User: The target is a YopX domain-containing protein: MREIKFRAWDDVSKVMSFSNFEQFDDMMGFRFSHFETEKPIYMQYTGLKDKNGKEIYEGDILDCTCEFLTNFGRTRTGRMGTTIYEVFWRDEGWRERVIRSDSLVSGKDSDGVAVTAKYSKVIGNIYEHPHLLNQE
The starting minibinder: SNFIMTAEQKKKVIKVLKIDVSLMEVTIETLEEEDDEASKKKADEMAPLKDELQKVLDEIKALEDDDPKAEELIKQAKNILQKANEVLSQ

Here is the predicted structure of the unmutated complex.
């Protein structure tokens, strides 16, 4: 069930390339020939997809816009709240760290990515979109 | 055969194969960290392929300019990478 694959970042040329089957099958073109680095930064596929079916990788930034609930999660309020998460690996598991939120403290992290992913949209990642890490 | 690998093409091939070896190394480490037999078996199958690719890379590095062996070594590298993809897709 779990697919093991990575994407690779060239921090010199600022280029992202997806690996695994595409990389090995595309050796005719030498897919990394446009990389300047010989030591890419690798980001693992989490095995999770966002609400739109987009694959979530290590370092992805998620926009989780959800309805606030009351009465122990049983009553809808009709009000929406947004939390922006960074996905990362720690302690043998995938974690999410709050970058900014309508309700949570920035910097807090948890192991809730599998649930969060179902309500979230990938909006970028920490390498291609470092500006998303800044609060403005 | 009209295949000729220029010094610039050789440099690019070496760079790409270095990246492929490092990606295989990271893949093996990830598979070994998984808590299941299928992943450990894949790691065991990938390890000799990574070693074979490293040997081909070393042979390419040792080639002189315009060496006709370049075509065969590149073909061997592509074959090894294809086998690695097949292991991962099991």
How does it sit?

Expert: All structures and binding changes here are computed, and none is confirmed by measurement. Binder helix 1 lies across target F6, Y42 and the F30–P40 stretch, with salt bridges to target R2 and E38. Helix 3 meets target F21, F24 and F30.

User: Binder I19 in helix 1 packs against target F32, F35, E38 and P40. Does the I19A mutant retain less affinity than the starting design?

Expert: Yes, it is predicted to retain less. Alanine keeps a backbone hydrogen bond to target Y42 but loses F35 and E38, probably leaving the site underfilled.

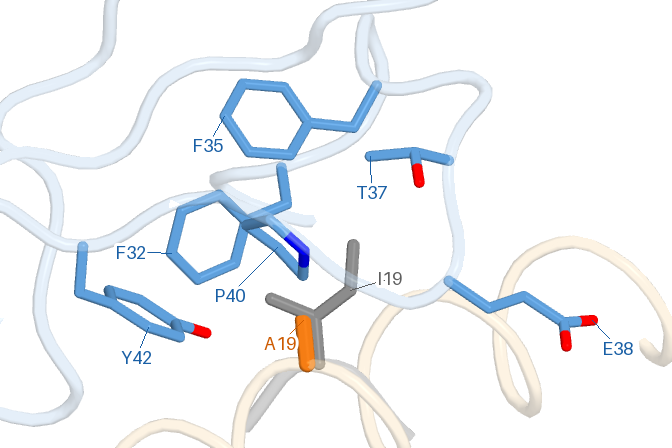
I19A by target F32, F35 and P40, with the old side chain gray, the new one orange and target residues blue. Here and below, any dashes link polar atoms that lie close in one sampled model; the discussion ignores those that don't recur across predictions.

User: Binder E33, late in helix 1, has no steady target contact. Is E33R a better binder?

Expert: Yes, it is predicted to be better, and becomes the best design so far. Arginine hydrogen-bonds to target Q44 and rests against W89, likely helped by its reach and flat, charged tip.

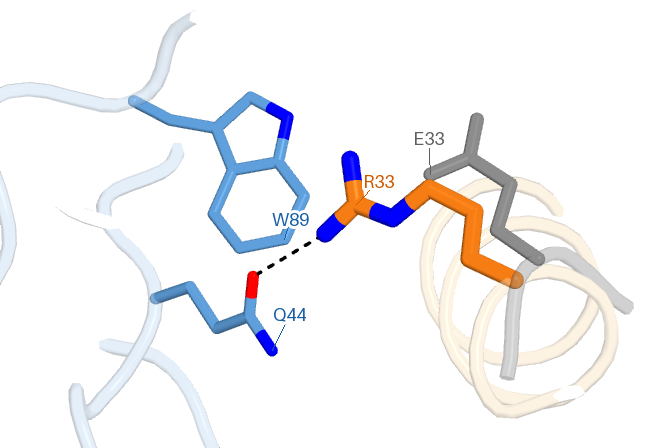
E33R with target Q44 and W89.

User: In binder helix 1, D20 forms a salt bridge with target R31, and S22 hydrogen-bonds to target Y42. Any benefit from D20Y+S22G?

Expert: Yes, a predicted benefit, and both carry forward. Tyrosine packs among target F21, F24 and F32 and hydrogen-bonds to the N20 backbone, while glycine only grazes Y42. A ring plausibly suits this aromatic patch, but neither replacement can be credited alone.

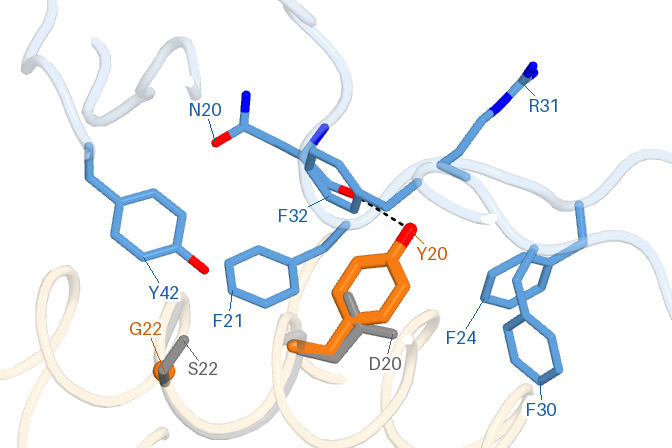
D20Y+S22G with target N20, F21, F24, F32 and Y42.

User: Binder L31 in helix 1 just brushes target I4. What verdict would you give L31D?

Expert: Strongly unfavourable; predicted binding drops sharply, and the binder cannot be placed reliably. So light a contact hardly explains that, though a charge in a greasy spot may disturb the binder's own packing.

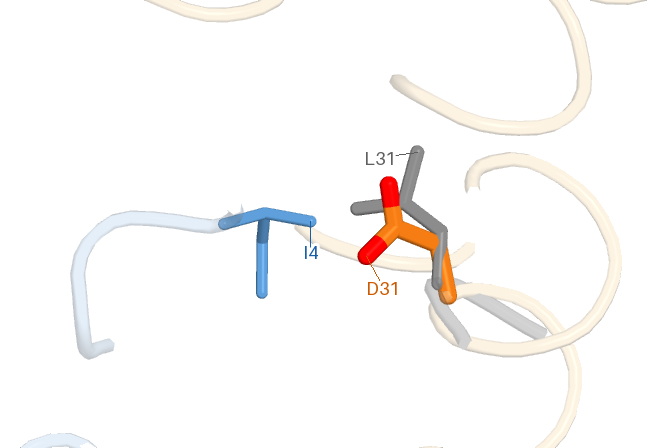
L31D laid onto the earlier design's pose, beside target I4.

User: Binder I19 still nestles among target F32, F35, E38 and P40. Label I19E as gain, loss or neutral.

Expert: A large predicted loss. Glutamate hydrogen-bonds to target S33 and the H34 and F35 backbone, but leaves F32, E38 and P40. Those bonds probably cannot repay lost packing and a charge in a largely nonpolar site.

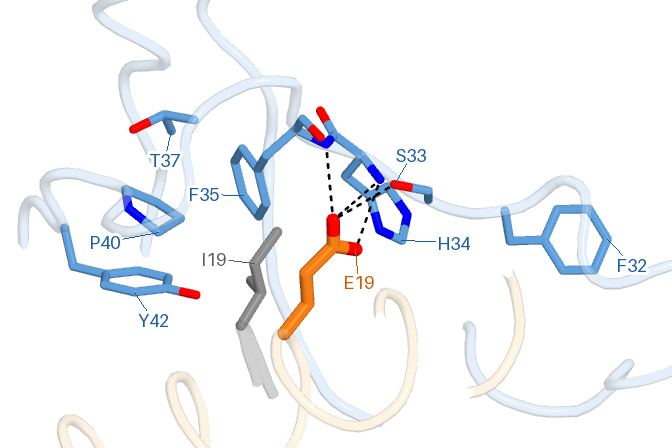
I19E with target F32, S33, H34 and F35.

User: At that same site, does I19L retain less affinity than the best design so far?

Expert: Yes, far less in the prediction. Leucine touches the same target residues, so the contacts do not explain it. Isoleucine's particular branching may matter.

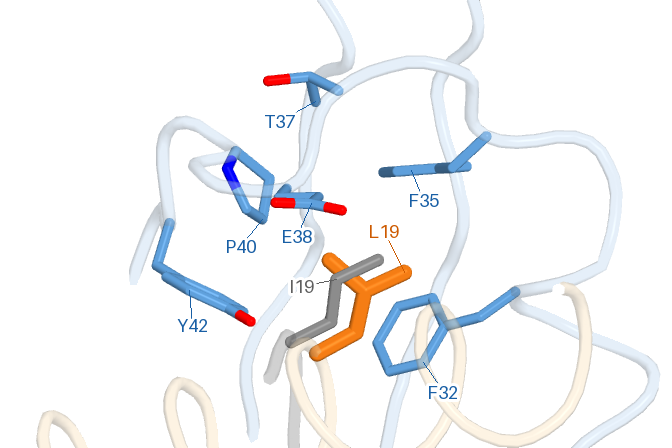
I19L with target F32, F35, E38 and P40.

User: Binder T30 in helix 1 touches target I4, F6 and Q44. Does T30A make a better binder?

Expert: Yes, it is predicted to, and it carries forward. Alanine touches only target F6. Elsewhere, binder Y20 trades target F24 for a hydrogen bond to Q23, and binder K78 bonds to the target backbone at F24 and G29. A small, helix-friendly residue may let the binder settle better.

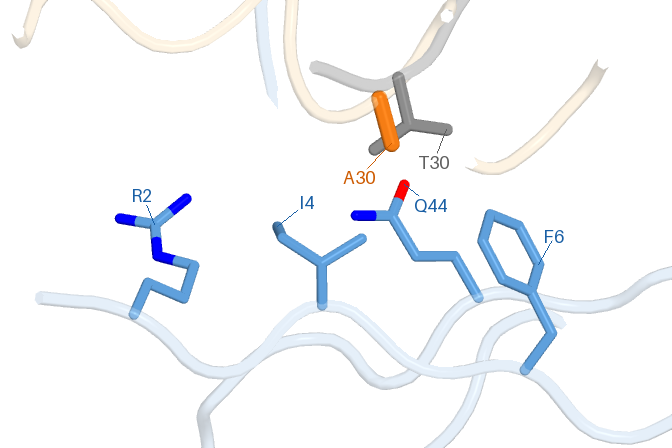
T30A with target I4, F6 and Q44.

User: Binder A38 in helix 2 rests against target M1. Any benefit from A38K?

Expert: None; it is a predicted liability. Lysine still touches M1, so the contacts offer no clear reason, though nearby target R2 might repel it.

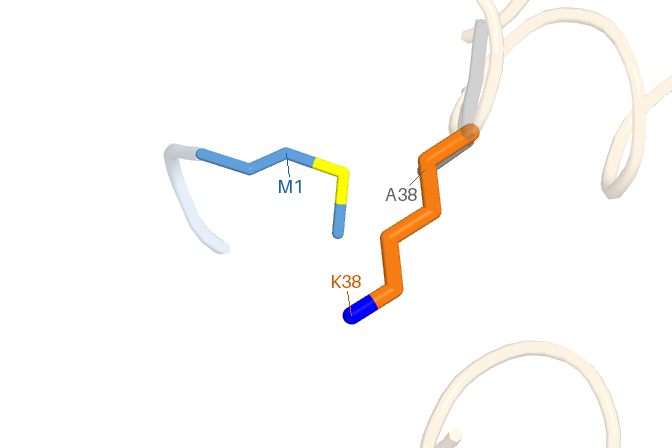
A38K beside target M1.

User: Binder E71 in helix 3 leans on target M27. What is your verdict on E71F?

Expert: Neutral; predicted binding is about flat, so E71 stays. The ring meets target M27 while binder F3 loses it, perhaps an even trade.

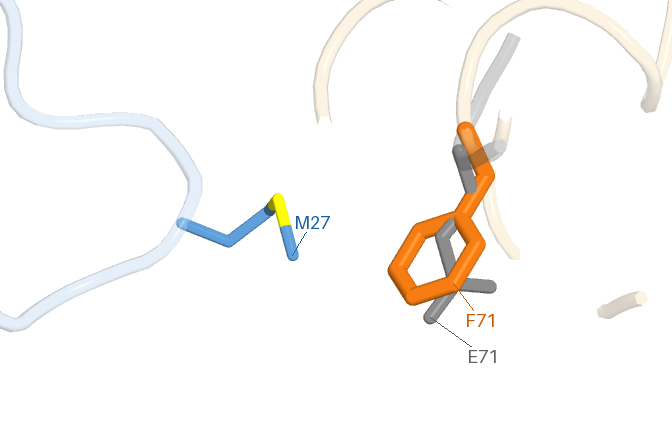
E71F beside target M27.

User: Binder L81 in helix 3 packs against target F21 and Q23. Is L81K a gain, a loss or neutral?

Expert: A large predicted loss. Lysine forms a salt bridge with target D26, but the binder shifts, and its F3 leaves target M27 and M28. The ion pair probably cannot replace nonpolar packing on target F21.

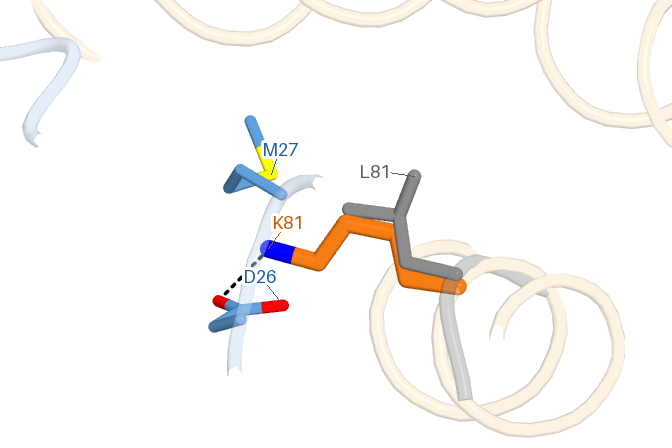
L81K with target D26 and M27, the old binder laid onto the new pose.

User: Binder K75 in helix 3 lies against target M27. Does K75R retain less affinity?

Expert: No, about the same is predicted, and K75 stays. Arginine keeps the charge and only skims M27, suggesting this contact contributes little.

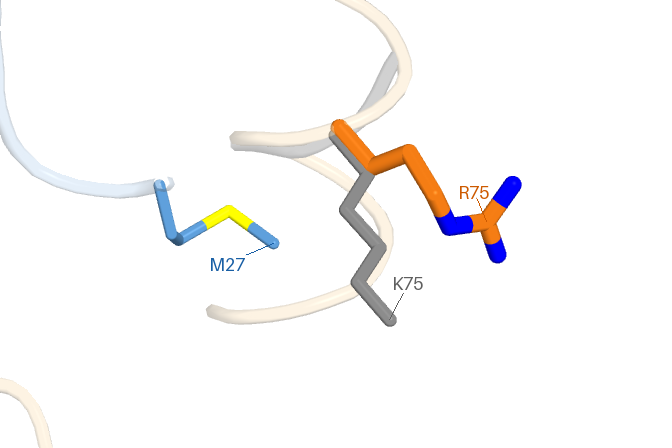
K75R beside target M27.

User: Binder R33 engages target Q44 and W89, and binder N85 in helix 3 touches target F21 and E22. Is R33A+N85D better than the best design so far?

Expert: No, it is predicted to be a far poorer binder. Alanine loses both contacts, aspartate puts negative charge near target E22, and binder K78 loses backbone bonds to target D26 and G29. Either replacement could hurt, and their shares cannot be separated.

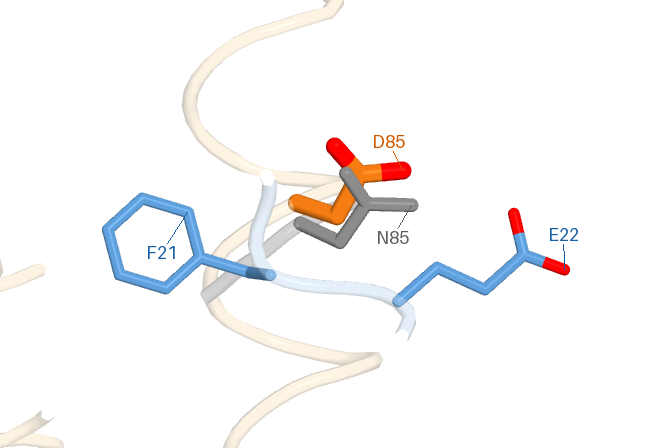
N85D with target F21 and E22.

User: Binder Y20 packs against target F21 and F32 and hydrogen-bonds to Q23 and the N20 backbone. Any benefit from Y20H?

Expert: None; predicted binding weakens. Histidine keeps target F32 and bonds to the R31 backbone, but gives up N20, F21 and Q23. It is probably too short to span the patch.

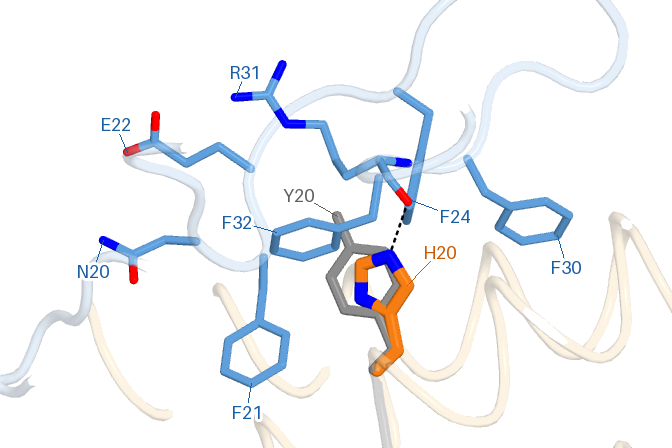
Y20H with target N20, F21, R31 and F32.

User: Binder I19 contacts target F32, F35, E38 and P40, and binder L31 touches target I4. What verdict would you give I19V+L31M?

Expert: Unfavourable; predicted binding goes down. Valine loses target F35, while methionine keeps I4. Underfilling would echo I19A, but the methionine may contribute too.

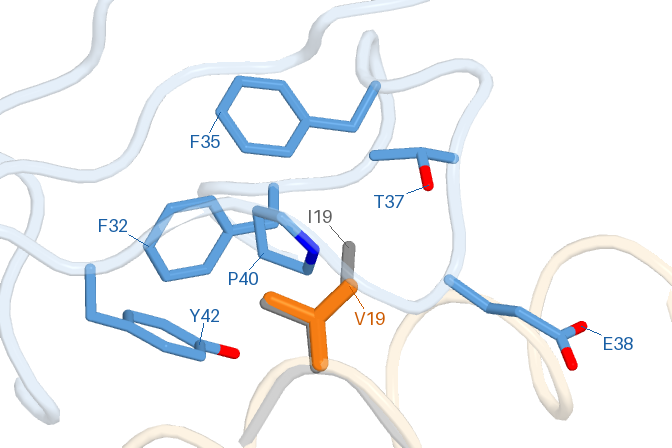
I19V with target F32, F35, E38 and P40.

User: Binder V26 in helix 1 sits against target F6 and Y42. How would you label V26I?

Expert: A large predicted loss. Isoleucine touches both rings, though binder Y20 loses its bond to target Q23. The contacts explain little; the extra carbon may crowd a snug site.

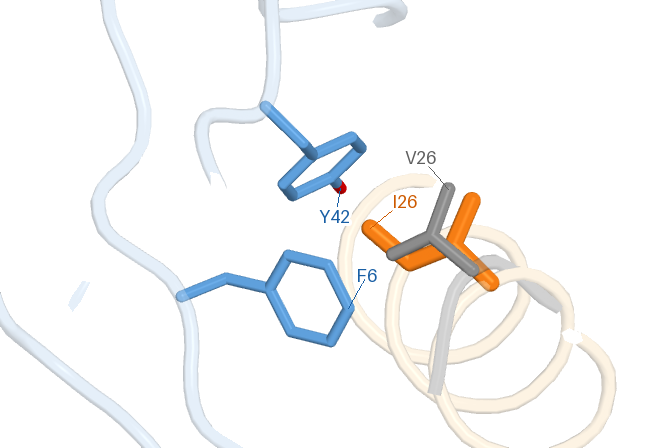
V26I with target F6 and Y42.

User: Binder L88, late in helix 3, packs against target F21. Does L88I retain less affinity?

Expert: Yes, less is predicted. Isoleucine meets target I4 instead, and binder I74 loses target F30. Branching nearer the backbone may spoil the reach to F21.

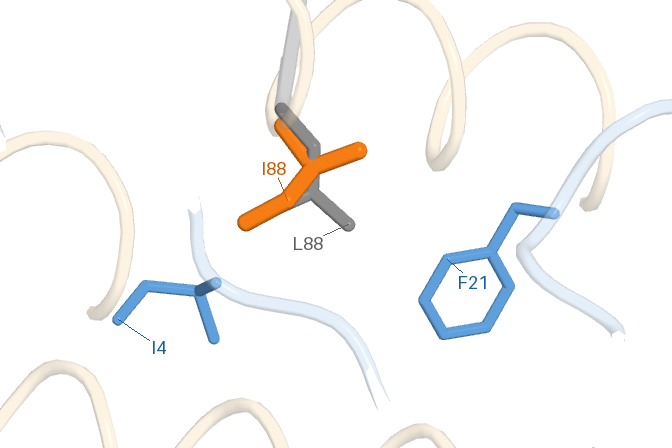
L88I with target I4 and F21.

User: Binder N85 touches target F21 and E22. Is N85F a better binder?

Expert: No, a poorer one in the prediction. The ring keeps both neighbours, but binder Y20 and K78 lose hydrogen bonds to target Q23 and the F24 backbone, respectively. Its bulk may nudge the helices out of place.

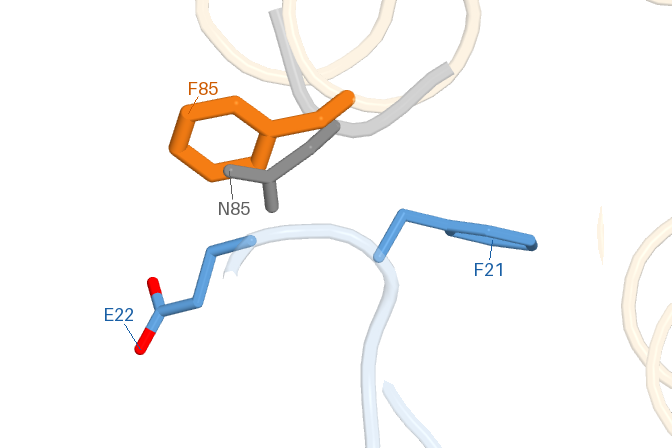
N85F with target F21 and E22.

User: Binder I74 in helix 3 packs against target M27, M28 and F30. Any benefit from I74V?

Expert: No predicted benefit or harm, so I74 stays. Valine reaches the same residues, which probably makes the missing carbon dispensable.

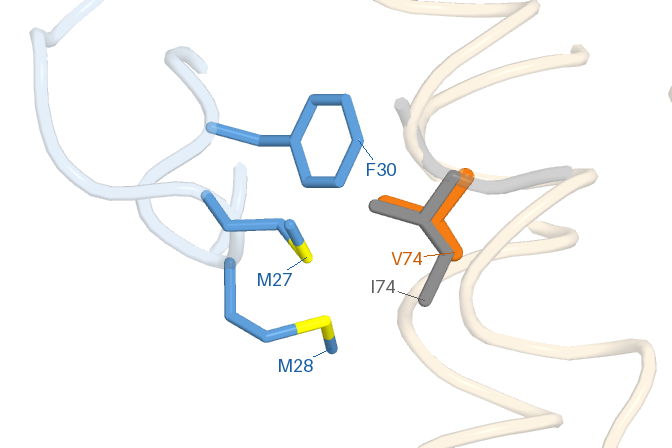
I74V with target M27, M28 and F30.

User: Which design is best overall?

Expert: The one carrying D20Y+S22G+T30A+E33R, predicted to bind far better than the start, with a confidently modelled interface.
Its sequence: SNFIMTAEQKKKVIKVLKIYVGLMEVTIEALEREDDEASKKKADEMAPLKDELQKVLDEIKALEDDDPKAEELIKQAKNILQKANEVLSQ

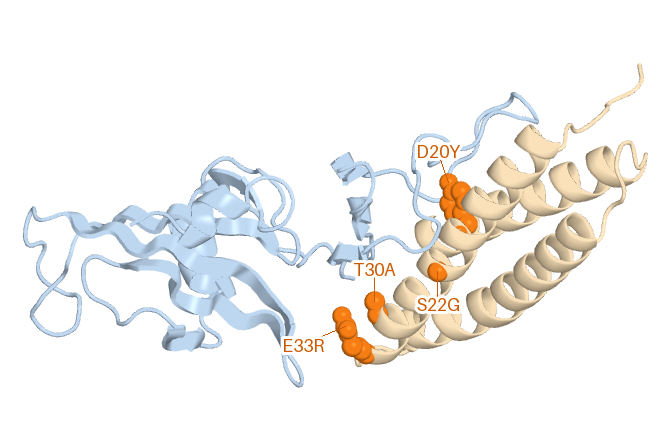
The whole final complex, target pale blue and binder pale orange, with side chains that differ from the start as orange spheres.

User: What does this target want from a binder?

Expert: The predictions favour closely fitted nonpolar packing, edged with hydrogen bonds. On binder helix 1, that means isoleucine at 19 for target F32, F35 and P40; tyrosine at 20, introduced alongside G22, for target F21 and F32; valine at 26 and alanine at 30 over target F6; leucine at 31 by target I4; and arginine at 33 for target Q44 and W89.

On binder helix 3, they favour leucines at 81 and 88 and asparagine at 85 around target F21, with K78 bonding to the target's loop backbone. Binder positions 71, 74 and 75 tolerate the replacements tried.

They disfavour charge at binder positions 19, 31 and 81, lysine at 38, histidine at 20, and extra bulk at 26 or 85. Even I19L and L88I lower predicted binding, so shape appears to matter as well as chemistry.